# Designing a nanobody against Stage 0 sporulation protein A homolog

The target is Stage 0 sporulation protein A homolog from Bacillota, possibly a single domain of it.

Target sequence: MAGEQLDVLIVDDQAGVRFLLEIVVKEAGHRVHTAQNGLEAIEFAQSKRPDLIFMDVRMPLIGGLEALGEIKATNSMVQIIIMTAYGSEKTVSEAMKKGAYCCIAKPFDVNEIKELLDKFVYWRSHLAETAAGGY

Starting nanobody, numbered sequentially along the chain: EVQLLESGGGLVQPGGSLRLSCAASGFIFSNIFMSWVRQAPGKGPEWVSGIDKDGSYTYYAASVKGRFTISRDNSKNTLYLQMNSLRAEDTAVYYCARNPPLLNDFWSDPRGQGTLVTVSS

Here is the predicted structure of the unmutated complex.
């Protein structure tokens, strides 16, 4: 039964960050996938359609803000949380313009990540209850 | 900057109809899941309806299903809610929202002033 289990993608070029977040997400009971850069994130999102993406801003080749824009253009149901070491007004403004759900600071608090996951489970369950293929 | 402007509310009798509009700017509207949320006097925000970026999928709370129809016009950056068979319990201020909002965090994202719908005999 996968009704309350999320598919979560973690996008960061730092292996330590990916490993920590992977553990946190798995311990919360969700399926986790990882990507090392914006290109891998775009490719994964197009083929697998995750529920939630945690994505770093600064990565080689294609950064998180460019990837955010491309992923949202393809699938508006995917919710994207931008992770940034510095919550500069410019970075946050661009992320929100491109449709990010929110931004969180690095280094992140594990409890903050768990709280976000719980809120999305609640909403996923609420949307599934109300999803009817409208008429 | 993100801006949402709701309009179309008013006073209507039970069984009546209204059509709400939400003019959006400051973000790429055609990429974003959009929602209607309402807040009745003395109550917290209640999610009403949602729609995918191109209108392929629509979603409704049980309390409004069959009576309300959500739609969008991406060429005009406008979200709509057609409300039919209105009831007294539909009385609320209606807001449009980007994405599926977390209702206990509803006010943390930019919001318009809302549009008041009053259903009263």
């Amino acid at each position: 039964m996968a009704g309350e289990q999320l598919d979560v993608l973690i996008v960061d070029d730092q292996a330590g960050v990916r490993f920590l977040l992977e553990i946190v997400v798995k311990e919360a009971g969700h399926r986790v996938h990882t990507a090392q850069n914006g290109l891998e994130a775009i490719e994964f999102a197009q083929s697998k359609r995750p529920d939630l993406i945690f994505m770093d801003v600064r990565m080689p080749l294609i950064g998180g803000l460019e990837a955010l824009g491309e992923i949202k253009a393809t699938n508006s149901m995917v919710q994207i949380i931008i992770m940034t070491a510095y919550g500069s007004e410019k970075t946050v403004s661009e992320a929100m313009k491109k449709g990010a759900y929110c931004c969180i600071a690095k280094p992140f608090d594990v409890n903050e990540i768990k709280e976000l996951l719980d809120k999305f489970v609640y909403w996923r369950s609420h949307l599934a209850e109300t999803a009817a293929g409208g008429y | 900057e993100v801006q949402l402007l709701e309009s179309g509310g008013g006073l209507v009798q039970p069984g009546g109809s209204l059509r709400l509009s939400c003019a959006a700017s400051g973000f790429i509207f055609s990429n974003i899941f959009m929602s209607w949320v309402r807040q009745a006097p003395g109550k917290g925000p209640e999610w009403v309806s949602g729609i995918d970026k191109d209108g392929s999928y629509t979603y409704y709370a049980a309390s409004v299903k069959g009576r309300f129809t959500i739609s969008r016009d991406n060429s005009k950056n406008t979200l709509y809610l057609q409300m039919n068979s209105l009831r007294a319990e539909d009385t609320a201020v209606y807001y449009c929202a980007r994405n599926p909002p977390l209702l206990n965090d509803f006010w943390s994202d930019p919001r318009g002033q809302g549009t008041l719908v009053t259903v009263s005999s």

All structures and binding changes here are computed predictions, not laboratory measurements.

## 1. N104D

The starting nanobody is the first reference. Its CDR3 residue N104 only grazes target K119. What does a negative charge do here?

Result: The design ranks better and becomes the reference. D104 forms a salt bridge with target K119, which probably outweighs the loss of a hydrogen bond from the binder's P100 backbone to target Y101.

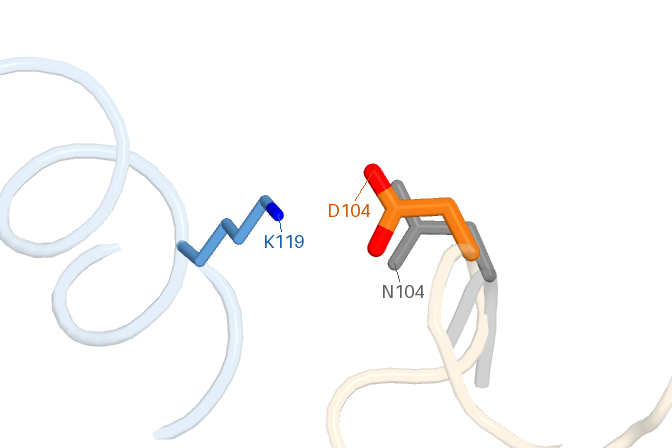
N104D beside target K119, with the old side chain gray, the new one orange and the target blue. Here and below, any dashes link polar atoms that lie close in one sampled model; the text follows the consensus of the predictions, so the two can differ.

## 2. Y57L

In CDR2, Y57 rests against target G134. Does it matter if leucine replaces the ring?

Result: The ranking hardly moves, and the reference stays. L57 has no consistent target contact, suggesting that the tyrosine's contact contributes little.

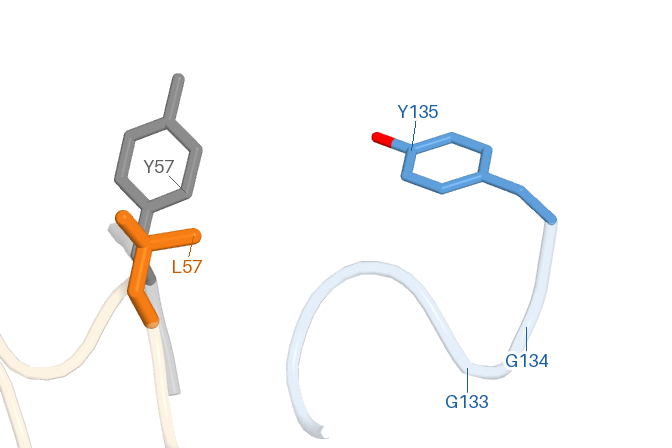
Y57L with target G133, G134 and Y135.

## 3. P100F

P100 in CDR3 touches target Q79, W123 and L127. How does a larger, aromatic side chain fare?

Result: This design ranks higher and is the new reference. F100 keeps those contacts, reaches target F120 and restores the backbone hydrogen bond to target Y101. Binder Y59 also gains contact with target T130. The ring likely fills this largely hydrophobic patch more fully than proline.

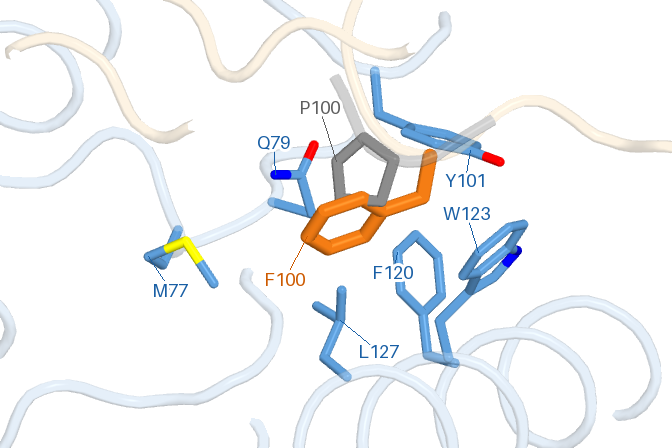
P100F among target Q79, Y101, F120, W123 and L127.

## 4. F33M + D52Y + Y59I

F33 in CDR1 lies against target S76 and M77, which D52 in CDR2 only brushes. Y59, also in CDR2, covers target M77, L127, T130 and A131. What happens when all three change?

Result: The combination ranks far worse and is dropped. The nanobody cannot be placed reliably, so no particular contact or mutation can be blamed.

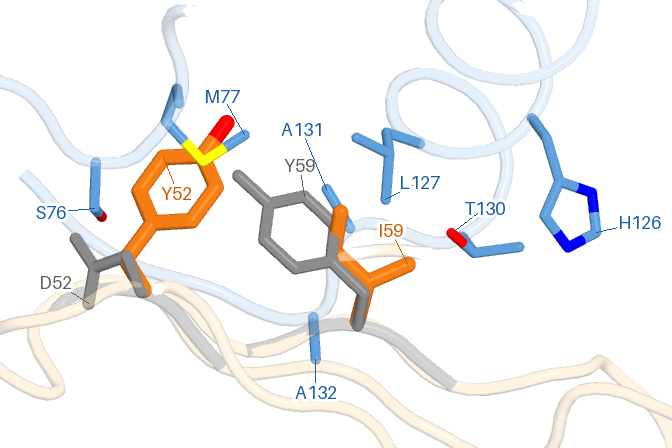
Y59I and D52Y overlaid on the reference pose, near target S76, M77, L127, T130 and A131.

## 5. N31D

N31 in CDR1 sits against target K72 and A73. How does aspartate do beside this lysine?

Result: It is predicted to diminish binding sharply, and N31 stays. The pose is too uncertain for contacts to explain why. A nearby lysine evidently does not guarantee that an acid will help.

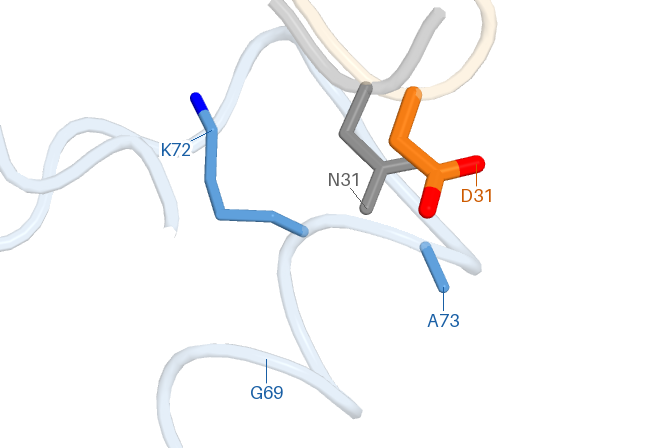
N31D with target G69, K72 and A73.

## 6. K53N

K53 in CDR2 hydrogen-bonds to the backbone of target A73, touches target T74 and S76, and bonds to S76 through its own backbone. What follows from a shorter, neutral side chain?

Result: The design ranks much lower and is not kept. N53 retains only the S76 contacts. Binder Y60 loses its backbone hydrogen bond with target T130, and binder P101 its packing against target W123. The nanobody may shift as a whole, though these losses do not establish the cause of the drop.

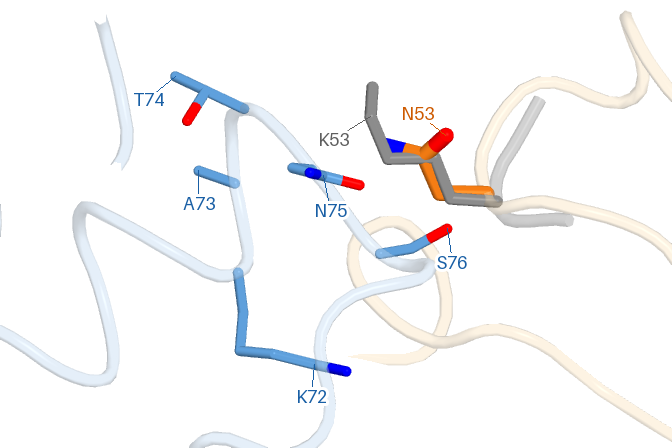
K53N alongside target K72 through S76.

## 7. G26Q + N31Q + R98Y

In CDR1, G26 skims target K97, and N31 meets target K72 and A73. R98 in CDR3 touches target M96 and hydrogen-bonds to its backbone. What do two glutamines and a tyrosine do here?

Result: Together they rank far lower, leaving the reference in place. No dependable pose emerges, and the three effects cannot be separated.

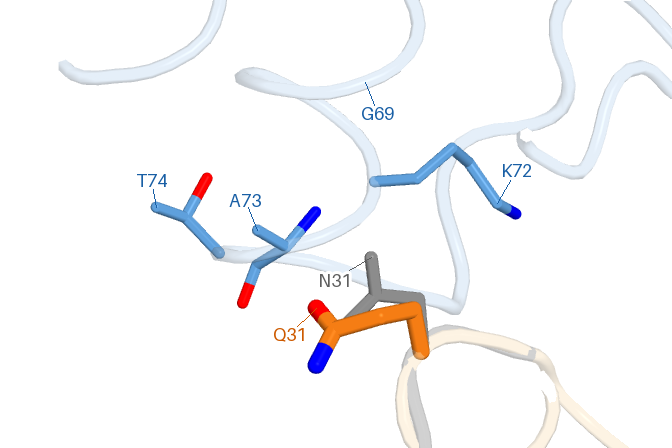
N31Q overlaid on the reference pose, with target G69, K72, A73 and T74.

## 8. K53Y + N99V + F100L

Binder K53 contacts target A73, T74 and S76. In CDR3, N99 touches target Q79 and Y101, while F100 engages both of those plus target F120, W123 and L127. How does changing both loops play out?

Result: Predicted binding falls steeply, and the mutations are discarded. The binding geometry is unresolved. Losing the ring that helps in design 3 may contribute, but F100L is not tested alone.

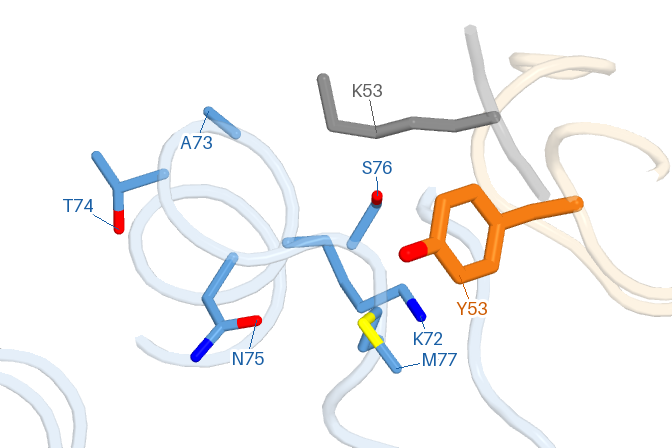
K53Y beside target K72 through M77.

## 9. F27L + Y59D + L103I

F27 in CDR1 leans on target K97, and L103 in CDR3 on target W123. Binder Y59 spans target M77, L127, T130 and A131. What comes of two hydrophobic swaps and an added acid?

Result: The design ranks much worse, so the reference holds. Without a trustworthy pose, the cause remains open.

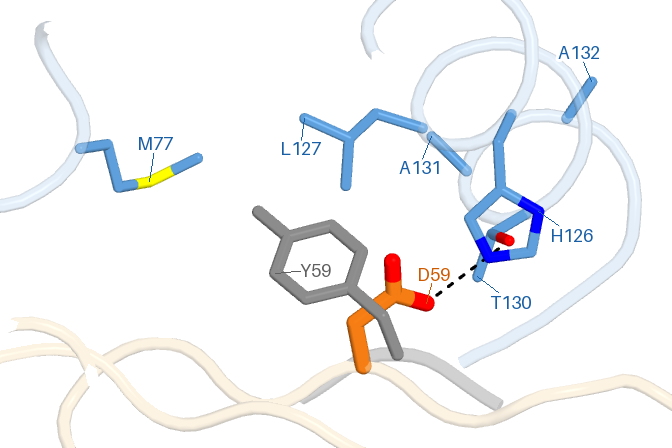
Y59D with target M77, L127, T130 and A131.

## 10. Y57S

In the reference, binder Y57 touches G134 and Y135 at the end of the target chain. Does a small, polar serine make a difference?

Result: The two designs rank about level, and Y57 remains. S57 makes no lasting target contact, and binder L103 loses touch with target W123. As with leucine, the ring seems dispensable.

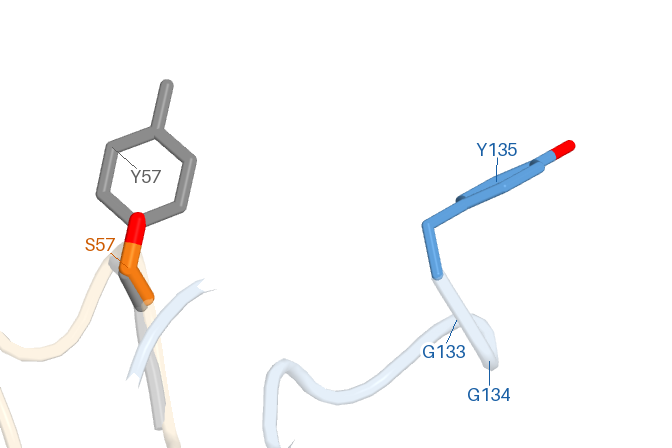
Y57S near target G133, G134 and Y135.

## 11. Y59N

Binder Y59 lies across target M77, L127, T130 and A131. What if a small amide takes its place?

Result: The design ranks lower and is set aside. N59 touches target L127 and T130, hydrogen-bonding to T130 and to the L127 backbone, but no longer reaches M77 or A131. Target T130 also loses its contact with binder W47 and its backbone bond with binder Y60. Although binder Y57 picks up target M77, the new contacts apparently do not replace the ring's broad coverage.

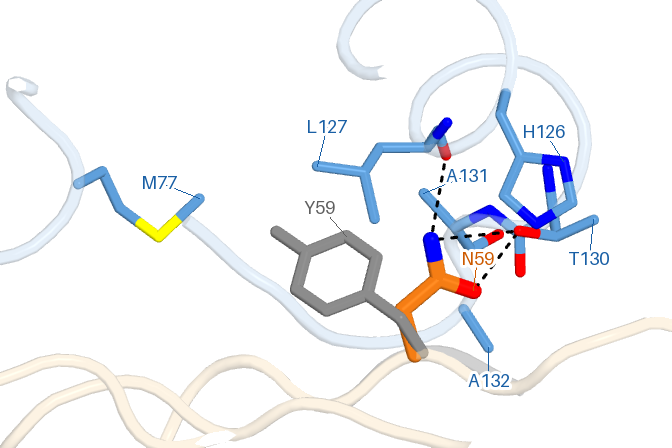
Y59N among target M77, L127, T130 and A131.

## 12. N31Y

Binder N31 adjoins target K72 and A73. How does a bulky tyrosine compare?

Result: It ranks worse, and the reference keeps N31. Y31 holds both contacts and adds target G69 and K98, while binder L103 leaves target W123. That same loss is tolerated in design 10, so the contacts do not explain the decline.

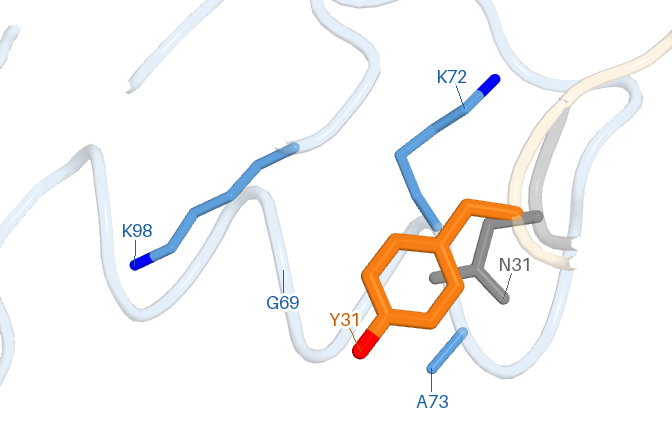
N31Y with target G69, K72, A73 and K98.

## 13. Y59K

The ring of binder Y59 contacts target M77, L127, T130 and A131. What does a flexible, positively charged lysine do there?

Result: This mutation is predicted to diminish binding greatly and is not carried forward. K59 touches target L127 and G133 and bonds to the L127 backbone. Binder D105 gains a salt bridge with target K119, and binder Y57 reaches target M77, but binder Y60 again loses its bond with target T130. Tyrosine probably suits this mostly nonpolar surface and helps align the neighboring backbone.

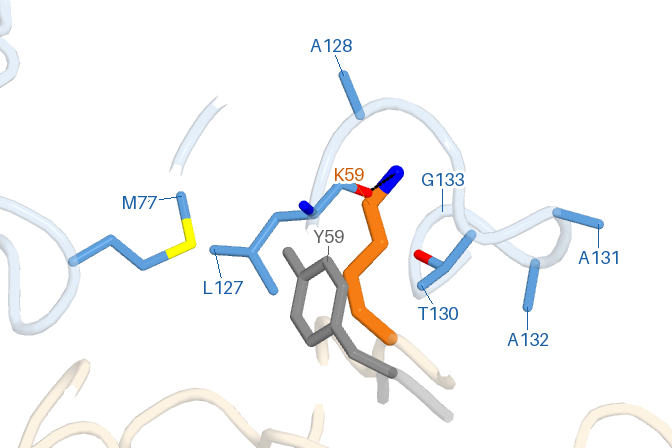
Y59K with target M77, L127, T130, A131 and G133.

## 14. I28E

I28 in CDR1 shares a backbone-to-backbone hydrogen bond with target K97. What changes with glutamate?

Result: Predicted binding is essentially unchanged, and the reference stands. E28 keeps the bond and touches target K98 without forming a salt bridge. A contact made through the backbone likely depends little on the side chain.

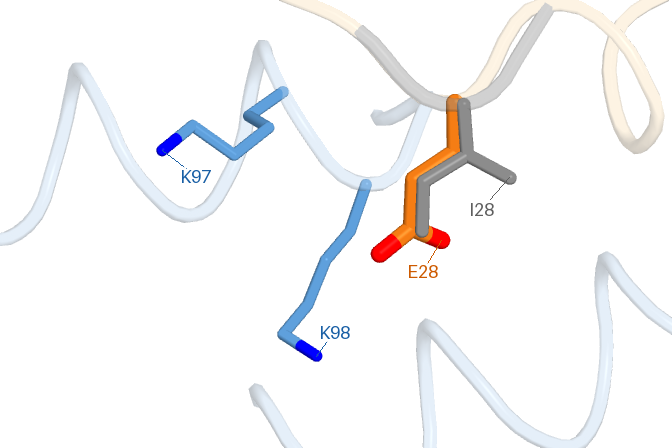
I28E beside target K97 and K98.

## 15. I32L

I32 in CDR1 rests on target G99. Does moving the side chain's branch point matter?

Result: The design ranks better and takes over as the reference. L32 still touches target G99, and binder L103 loses contact with target W123. Leucine's shape may fit better against the glycine, but the contacts show no clear reason.

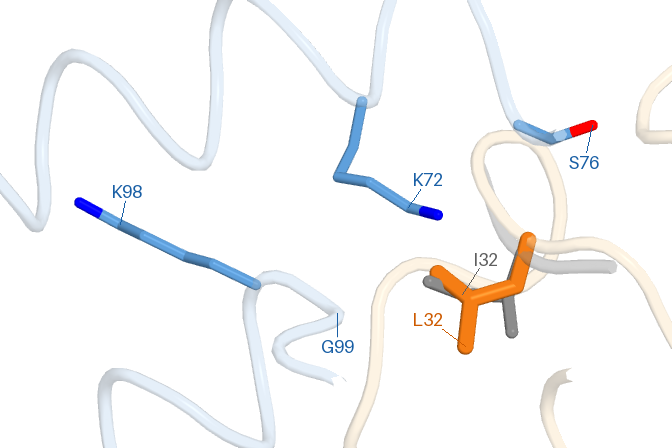
I32L with target K72, S76, K98 and G99.

## 16. K53N

Binder K53 still hydrogen-bonds to target A73 and S76 and touches target T74. How does asparagine fare now that the binder carries L32?

Result: Again it ranks far lower, and the reference is retained. N53 keeps both hydrogen bonds but not the T74 contact. Binder T58 and Y60 lose their backbone bonds with target A132 and T130, respectively. The Y60 bond also disappears in design 6, so the cost may arise away from the mutation itself.

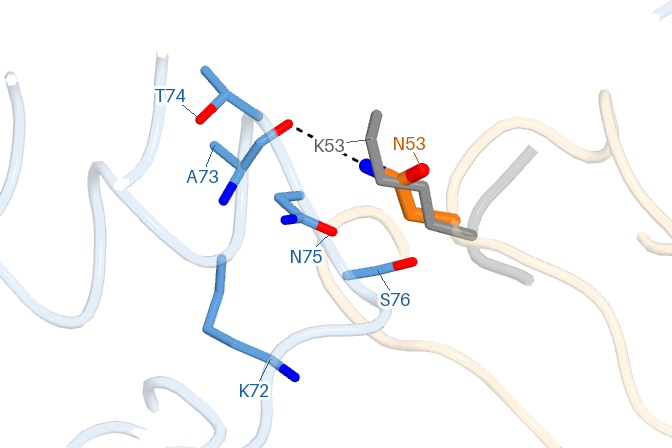
K53N near target A73, T74 and S76.

## 17. N31D + Y59W + P101F

Binder N31 meets target K72 and A73, and binder Y59 covers target M77, L127, T130 and A131. P101 in CDR3 lies against target W123 and hydrogen-bonds to it through the backbone. What does one mutation in each CDR do?

Result: The design ranks far worse and is dropped, with its placement on the target uncertain. N31D is a plausible contributor given design 5, but the other two mutations are not isolated.

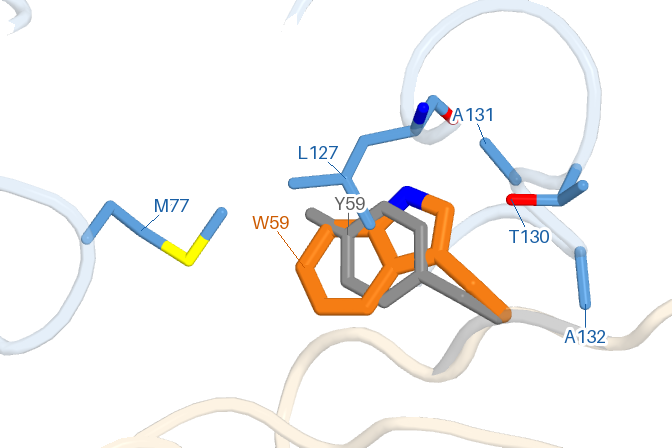
Y59W overlaid on the reference pose, with target M77, L127, T130, A131 and A132.

## 18. F27V + K53N + Y57E

Binder F27 touches target K97, binder K53 engages target A73, T74 and S76, and binder Y57 meets target G134. How do valine, asparagine and glutamate perform together?

Result: The set is predicted to boost binding and becomes the reference. V27 keeps target K97, while E57 has no stable partner. N53 hydrogen-bonds to the target A73 backbone and, through both side chain and backbone, to target S76. Binder N31, R98 and N99 gain bonds to the backbones of target K98, A100 and G99, respectively, as R98 gives up its bond to target M96.

Because K53N alone ranks far worse twice, its effect appears to depend on its companions. The combination may let the loops settle differently, but no single mutation can take the credit.

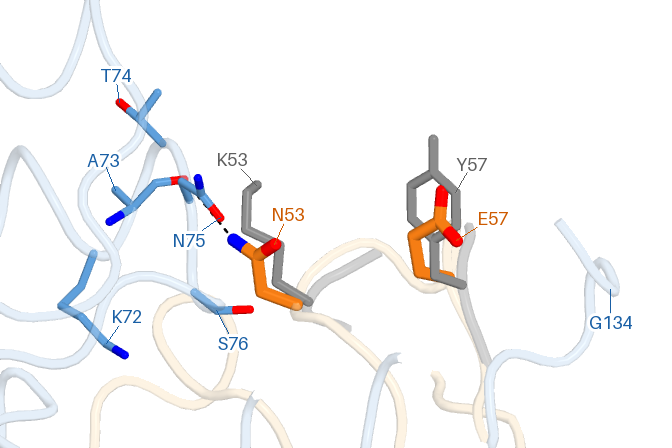
K53N and Y57E with target K72 through S76 and G134.

## The best design

Design 18 is the best overall and ranks far higher than the start. It carries F27V + I32L + K53N + Y57E + P100F + N104D, and its interface is predicted with confidence.

Final sequence: EVQLLESGGGLVQPGGSLRLSCAASGVIFSNLFMSWVRQAPGKGPEWVSGIDNDGSETYYAASVKGRFTISRDNSKNTLYLQMNSLRAEDTAVYYCARNFPLLDDFWSDPRGQGTLVTVSS

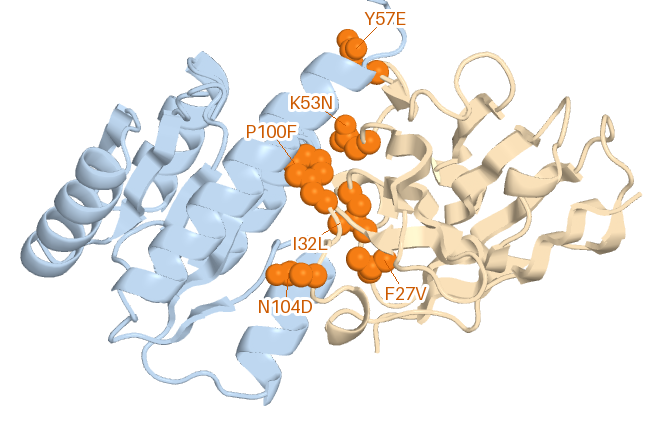
The final complex, with the target pale blue, the nanobody pale orange and side chains that differ from the start as orange spheres.

## What this target wants from a binder

In CDR3, the predictions favor aromatic F100 against target Q79, F120, W123 and L127, and an acid at binder position 104 near target K119. Binder R98, N99, P101 and L102 add contacts around target Y101 and W123.

In CDR2, they favor tyrosine at 59, covering target M77, L127, T130 and A131 while binder T58 and Y60 pair with the target backbone. In CDR1, they favor the small, neutral N31 beside target K72 and A73, and leucine at 32 against target G99, with F33 retained against target S76 and M77. Binder positions 28 and 57 tolerate the replacements tried.

The predictions argue against aspartate or tyrosine at binder position 31, and against asparagine or lysine at 59, even where new contacts form. They also disfavor K53N alone, supporting it only in the company of F27V + Y57E.